Side chains at the interface between a nanobody and carbonic anhydrase

Carbonic anhydrase target: MEFASAINCMDGRTQEPVINWLKANYGVKYVDMITEAGPIKIISENSDSCIINSIRERLDISIKAHGSKLIAIVGHYDCAKNPESKNVQIKQIRECINIIKEWFEIEIIGLWVNENWQVEKI

Starting nanobody: EVQLLESGGGEVQPGGSLRLSCAASGFTLSDYAMHWYRQAPGKQREWVSTIYILGQTKYAESVKGRFTISRDNAKNTLYLQMSSLRAEDTAVYYCARPDDRNPDILVWGQGTLVTVKP

Computed backbone of the complex, before any changes:
């Protein structure tokens, strides 16, 4: 109810669409935005253990201190650090879900921010 | 092809009960927050109740304890069980969900009239 977490690109074009979508459809009051440059690529490829550990630590704070009951994993159109197609990013998101569900027992969803900066649930 | 079709409205005596239905088509109802709103003659449309994706429910203070929102995912249908009805509950009742493109905007059904006779 109070909080959700979003693993989201630092790209400013995506922040408000994701926050607003989560508030409207899940009824959360706050969204803990856990941002990186192209985070779904980093997590799915296991390409930077320091960044991945930092993401995991921030998720742990969101879940245990804020009581988040939902994690959203977000890919988006025109990502500078993950310049893959929508279909590739969806595969990356699904892999991230598989990885993160080993870390926490919580509801995890995938989101796509399209070329109109609107959110689609995967 | 997104459609929301309300039914179950009608005339009822004070203290009576009605169950409203909202049949959804063109989308999976459980993938969205779903709302009931109402509009009395000459008044602004007002929020009544919401059920969120994970099942949490909320109610306007004026209907708490008398109205229950629910859904049947197998039938893709939203419900509003109304009891202890009062004259001020007379309104056209609408179901709604967030728009795919802008979740601050709602997609509305056509409405069903509830009349509580004095």

The site centres on a helical stretch of the target comprising Asn20, Trp21, Ala24, Asn25 and Tyr26, bordered by loop residues Met1 and Gly27 and strand residues Glu107, Gln118 and Lys121. Residues are numbered sequentially along each chain, not by an antibody scheme. All structures and binding effects here are computed, and it would take experiments to confirm them.

In the starting binder, Ala33 of CDR1 and Ile53 of CDR2 both form backbone hydrogen bonds with target Asn25. The binder's Tyr52, Ile53 and Leu54 gather around target Tyr26, while its Asp31 makes a salt bridge with target Lys121. From CDR3, Pro98 rests on target Ala24, Arg101 on Gln118, and Pro103 on Asn20 and Trp21. Each trial mutates the current lead, meaning the best design so far, and is compared with it.

Trial 1. What does Tyr52→Trp do at a binder position that lies against target Tyr26 and Gly27?

Prediction: Binding strengthens, and this variant becomes the current lead. Trp52 keeps both contacts and adds target Asn25, while binder Leu54 now reaches target Met1. The larger aromatic ring probably covers more of the surface where the helix gives way to a loop.

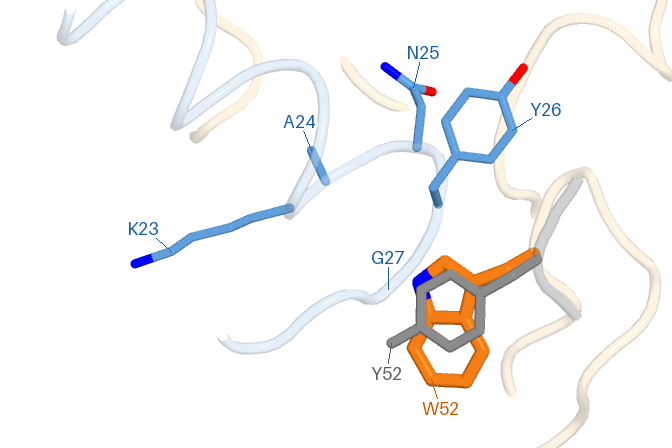
Tyr52→Trp beside target Asn25, Tyr26 and Gly27, with the old side chain in gray, the new one in orange and target residues in blue. Here and below, any dashes link polar atoms that lie close in one sampled model; only those that persist from model to model count as bonds in the text.

Trial 2. Binder Ile53 touches target Asn25 and Tyr26 and shares a backbone hydrogen bond with Asn25. What follows from Ile53→Gln?

Prediction: The mutation is expected to weaken binding greatly, so Ile53 stays. The variant has no reliably modelled position on the target, leaving no contacts to inspect. A long polar side chain may be hard to accommodate where the two backbones come so close.

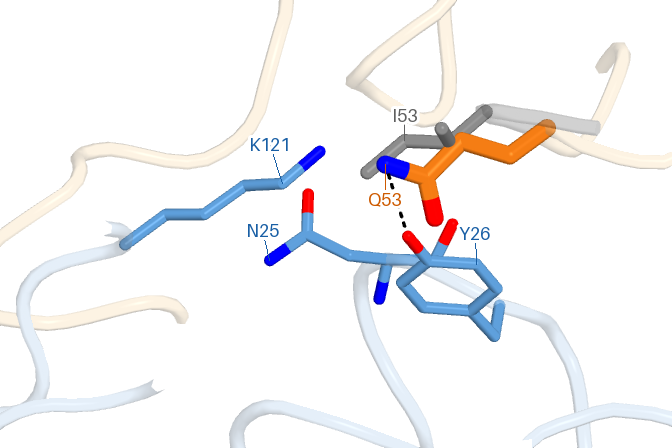
Ile53→Gln with target Asn25, Tyr26 and Lys121.

Trial 3. How does Pro103→Thr fare in CDR3, where the proline meets target Asn20 and Trp21?

Prediction: Binding is about the same, and the current lead keeps its proline. Thr103 retains target Trp21 and exchanges Asn20 for Ala24, plausibly trading one small contact for another of similar worth.

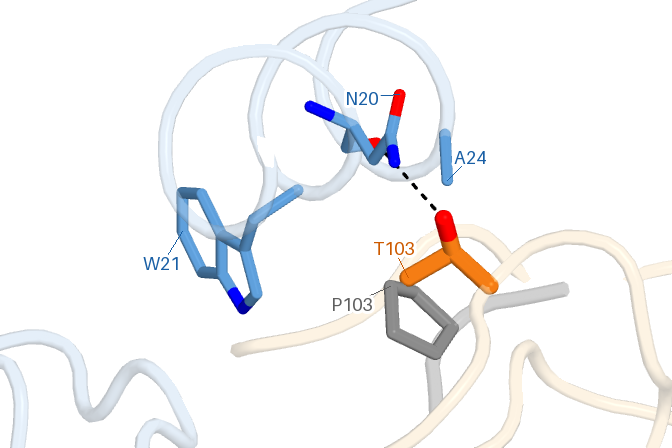
Pro103→Thr near target Asn20, Trp21 and Ala24.

Trial 4. Ile53→Ala trims the binder side chain that touches target Asn25 and Tyr26 to a methyl group. What is the effect?

Prediction: This mutation strengthens modelled binding and joins Trp52 in the current lead. Ala53 preserves the backbone hydrogen bond to target Asn25 and the contact with Tyr26. It gives up its packing against Asn25, which binder Tyr32 now touches, and binder Pro103 loses target Trp21. The smaller residue may let its neighbours settle around Asn25 in this version of the binder.

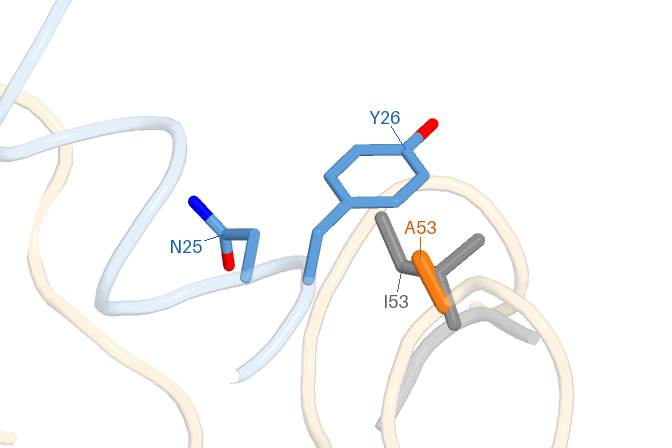
Ile53→Ala next to target Asn25 and Tyr26.

Trial 5. In the current lead, Trp52 covers target Tyr26 and Gly27. What happens with Trp52→Thr?

Prediction: Binding weakens sharply, and tryptophan is retained. Thr52 still touches target Tyr26 but no longer reaches Gly27. A short branched side chain seems a poor substitute for a broad ring, which can lie close to the exposed backbone of a glycine.

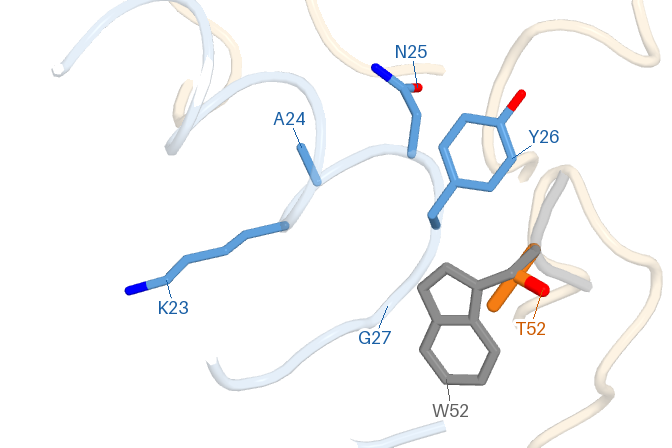
Trp52→Thr with the target stretch from Lys23 to Gly27.

Trial 6. Binder Ala53 contacts target Tyr26 and hydrogen bonds to Asn25, whereas binder Asp100 only grazes target Gln118. What comes of combining Ala53→Tyr and Asp100→Asn?

Prediction: Together they weaken computed binding by a large margin, and neither is kept. No dependable bound arrangement emerges. Crowding by tyrosine beside the backbone hydrogen bond is a reasonable suspicion, but the two mutations are not tested separately.

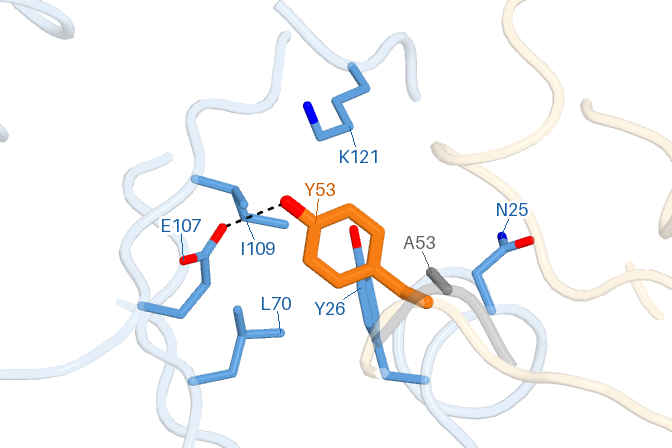
Ala53→Tyr among target Asn25, Tyr26, Leu70, Glu107, Ile109 and Lys121.

Trial 7. Binder Leu54 sits against target Tyr26 and Glu107. How does Leu54→Asn, similar in size but polar, compare?

Prediction: There is little change in binding, so Leu54 remains. Asn54 holds on to target Tyr26 and loses Glu107. This suggests that neither a hydrophobic side chain nor the Glu107 contact is essential at this position.

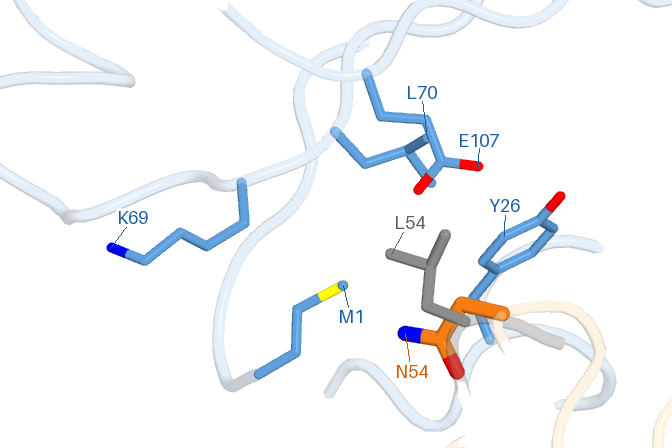
Leu54→Asn with target Met1, Tyr26, Lys69, Leu70 and Glu107.

Trial 8. What does Trp52→Ser do, putting a small hydroxyl side chain in place of the binder's ring over target Tyr26 and Gly27?

Prediction: Serine is expected to weaken binding severely, and Trp52 stays. The variant cannot be placed on the target with confidence. Taken with the threonine result, this points to a need for a large, flat side chain at position 52.

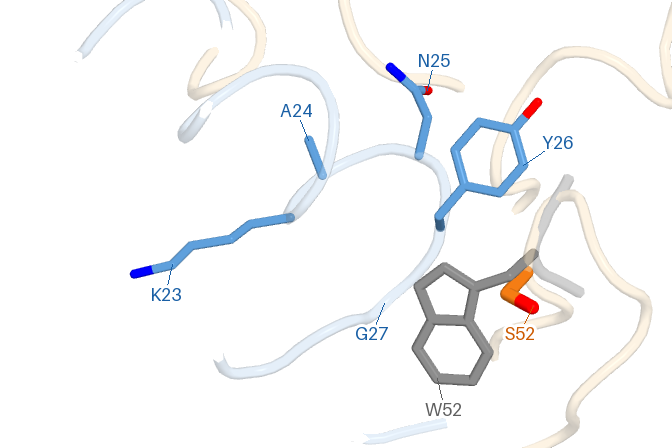
Trp52→Ser beside target Asn25, Tyr26 and Gly27.

Trial 9. Leu54→Val shortens the binder side chain that meets target Tyr26 and Glu107 while keeping it hydrophobic. How does binding respond?

Prediction: It weakens greatly, and the current lead is unchanged. Val54 touches only target Tyr26, and binder Asp100 picks up a contact with target Gln118. Losing Glu107 cannot be the whole explanation, since asparagine loses it too. Valine branches at the beta carbon, right beside the backbone, and that shape may fit this loop badly.

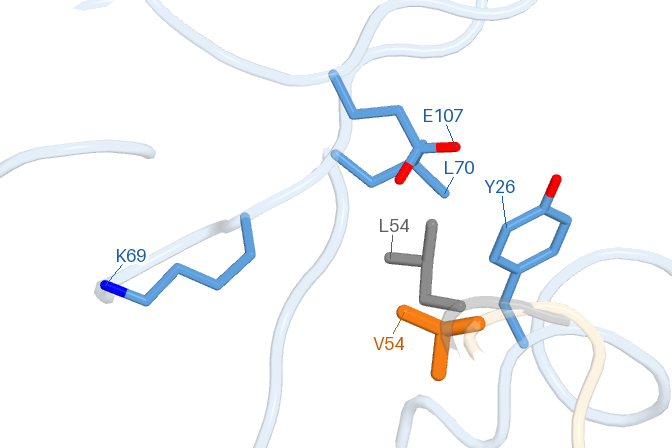
Leu54→Val near target Tyr26, Lys69, Leu70 and Glu107.

Trial 10. Binder Leu54 contacts target Tyr26 and Glu107, and binder Pro103 contacts target Asn20. What is the result of Leu54→Phe together with Pro103→Ser?

Prediction: The pair weakens modelled binding substantially and is set aside. Phe54 spreads across target Met1, Tyr26, Lys69 and Glu107, while Ser103 merely brushes Asn20 and Ala24. An awkward fit for the ring, looser CDR3 packing or both could be responsible, and this trial alone cannot separate them.

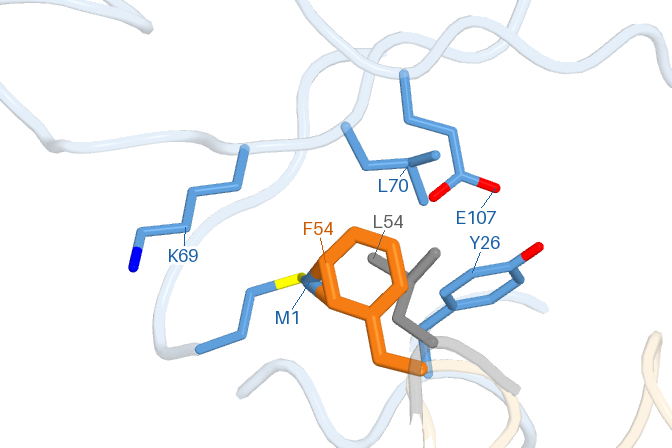
Leu54→Phe among target Met1, Tyr26, Lys69 and Glu107.

Trial 11. Binder Ala33 and Ala53 both make backbone hydrogen bonds to target Asn25, and they rest on Asn25 and Tyr26 respectively. What do Ala33→Arg and Ala53→Lys do together?

Prediction: Binding weakens drastically, so both alanines remain. Modelling yields no trustworthy complex. Two long, positively charged side chains probably lack room so close to the target helix, although the share of each is unknown.

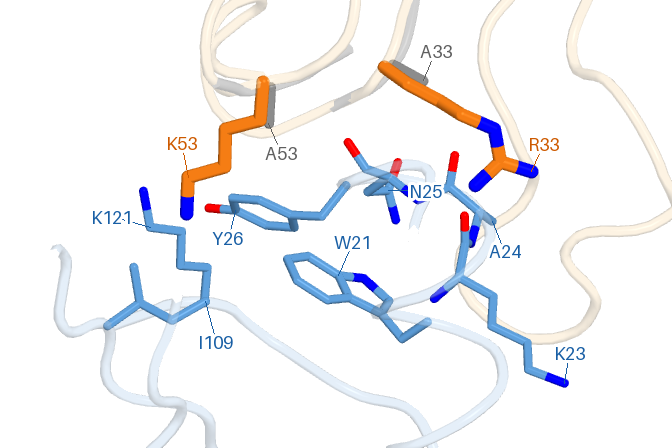
Ala33→Arg and Ala53→Lys laid onto the earlier design's pose, with target Trp21, Ala24, Asn25, Tyr26 and Lys121.

Trial 12. How does Leu54→Phe fare alone, replacing the binder's leucine against target Tyr26 and Glu107?

Prediction: It weakens binding and is not carried forward. Phe54 keeps both contacts and adds target Met1, so lost contacts do not explain the result; the rigid ring may simply fit less comfortably. The penalty is smaller than in trial 10, suggesting that Ser103 adds to the cost there.

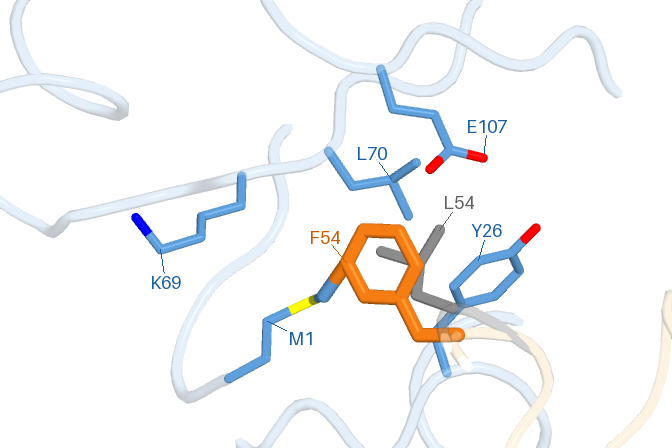
Leu54→Phe with target Met1, Tyr26 and Glu107.

Trial 13. Binder Ala33 nestles against target Asn25 and forms a backbone hydrogen bond with it. What follows from Ala33→Val?

Prediction: Valine weakens computed binding heavily, and alanine stays. Val33 keeps the hydrogen bond and touches both target Ala24 and Asn25. Elsewhere, however, binder Tyr32 loses target Asn25, Leu54 loses Glu107, and Pro98 loses Ala24. The extra bulk appears to act as a wedge, disturbing contacts in all three binding loops.

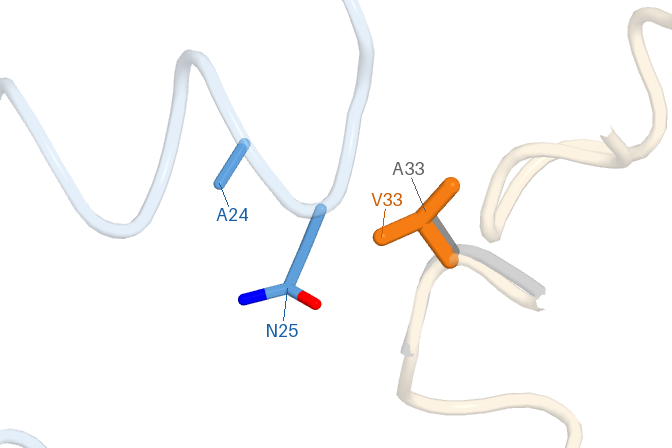
Ala33→Val next to target Ala24 and Asn25.

Trial 14. In the current lead, Pro103 touches target Asn20. What does Pro103→Val change?

Prediction: Binding is essentially unaltered, and proline is kept. Val103 reaches target Asn20, Trp21 and Ala24, yet the wider contact brings no clear benefit. As with threonine, the position seems to accept another compact side chain.

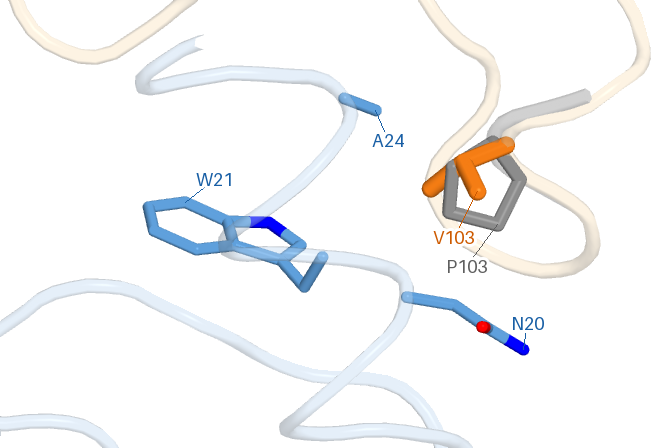
Pro103→Val beside target Asn20, Trp21 and Ala24.

Trial 15. Binder Asp31 forms a salt bridge with target Lys121. What happens when Asp31→Ile removes the charge?

Prediction: Binding stays roughly level, and Asp31 remains in the current lead. Ile31 lies against target Trp21 and Lys121, while binder Tyr32 loses its contact with target Asn25. The new hydrophobic packing may offset the missing salt bridge, a type of interaction that often contributes little when exposed to water.

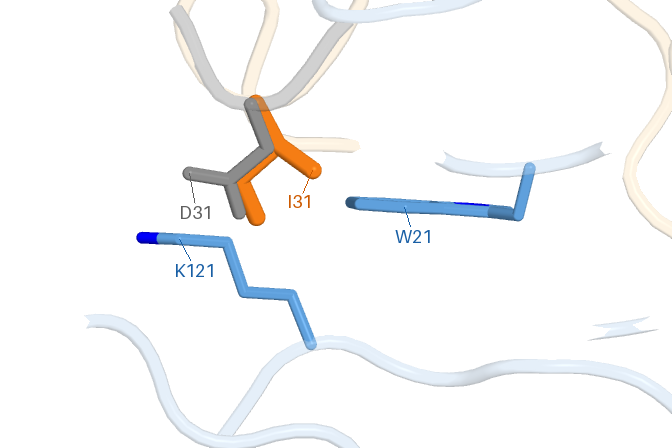
Asp31→Ile with target Trp21 and Lys121.

Trial 16. How does Leu54→Thr compare at the binder position facing target Tyr26 and Glu107?

Prediction: Threonine is expected to weaken binding, so leucine is retained. Thr54 contacts only target Tyr26, as asparagine and valine do. Of those three, the two beta-branched residues both lose ground, which suggests that shape matters more here than polarity. The contacts do not show why valine costs more.

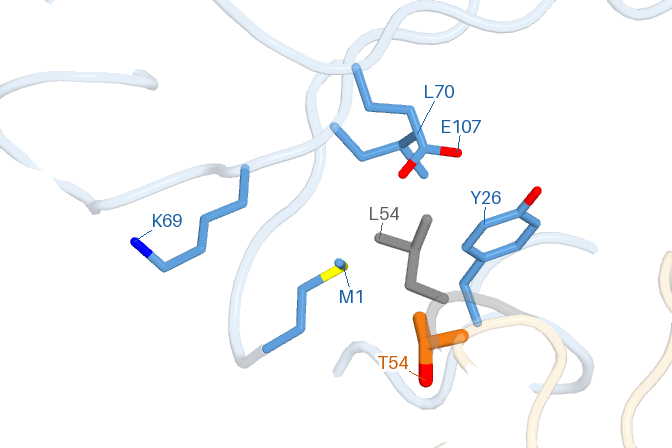
Leu54→Thr near target Met1, Tyr26 and Glu107.

Trial 17. Binder Arg101 leans on target Gln118, and binder Asp104 has no lasting contact with the target. What is the effect of Arg101→Ser with Asp104→Leu?

Prediction: The pair strengthens binding, and both mutations enter the current lead. Ser101 forms a hydrogen bond to target Gln118, Leu104 settles against target Asn20, and binder Pro103 regains target Trp21. A short polar residue may suit the glutamine better than a flexible arginine, and leucine offers nonpolar surface to the helix. Neither mutation is tested alone, so the credit belongs to the combination.

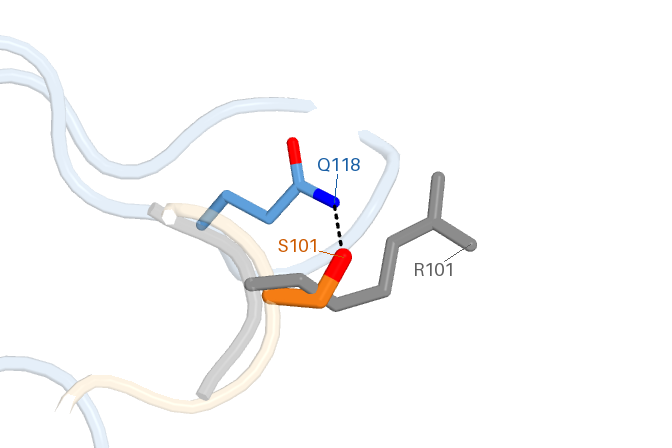
Arg101→Ser beside target Gln118.

Trial 18. Binder Ala53 touches target Tyr26 and bonds to the backbone of Asn25. What does Ala53→Ile, a return to the starting residue, do now?

Prediction: Binding is about the same, so Ala53 stays. Ile53 keeps the hydrogen bond and touches both target Asn25 and Tyr26, while binder Tyr32 loses Asn25. The advantage of alanine in trial 4 does not reappear. It may depend on the surrounding sequence, since CDR3 has changed, but the contacts do not settle this.

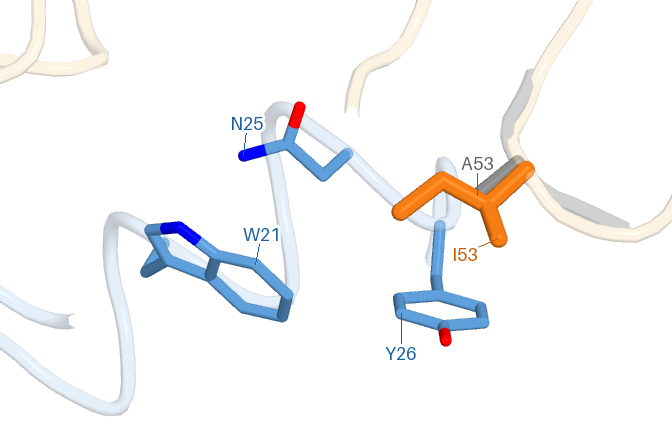
Ala53→Ile with target Trp21, Asn25 and Tyr26.

The best design overall is the lead from trial 17, which carries Tyr52→Trp, Ile53→Ala, Arg101→Ser and Asp104→Leu. Together these mutations are predicted to strengthen binding greatly relative to the start, and the interface is modelled with confidence.

Final nanobody: EVQLLESGGGEVQPGGSLRLSCAASGFTLSDYAMHWYRQAPGKQREWVSTIWALGQTKYAESVKGRFTISRDNAKNTLYLQMSSLRAEDTAVYYCARPDDSNPLILVWGQGTLVTVKP

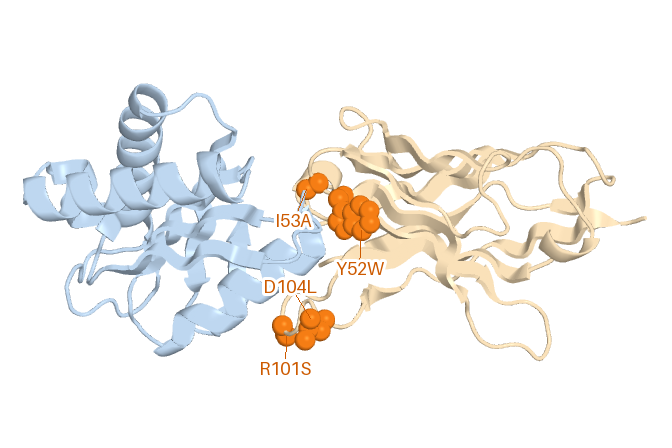
The whole final complex, with the target in pale blue, the binder in pale orange and the side chains that differ from the start as orange spheres.

The predictions favor a binder that fits closely around target Asn25 and Tyr26, held by backbone hydrogen bonds from binder positions 33 and 53. Position 33 does best as alanine, with even valine apparently too large. Position 53 takes alanine or isoleucine, with alanine ahead or level depending on the rest of the binder. Position 52 calls for a broad aromatic ring over target Tyr26 and Gly27, preferably tryptophan, and position 54 suits leucine, with asparagine about as good.

Around that core, the predictions favor binder Ser101 and Leu104 as a pair, facing target Gln118 and Asn20. There is more freedom at binder position 31, which accepts aspartate or isoleucine, and at 103, which accepts proline, threonine or valine. They argue against small side chains at 52, beta-branched residues or phenylalanine at 54, and glutamine at 53. Very bulky or positively charged residues at 33 and 53 also look unfavorable, although that evidence comes only from paired mutations.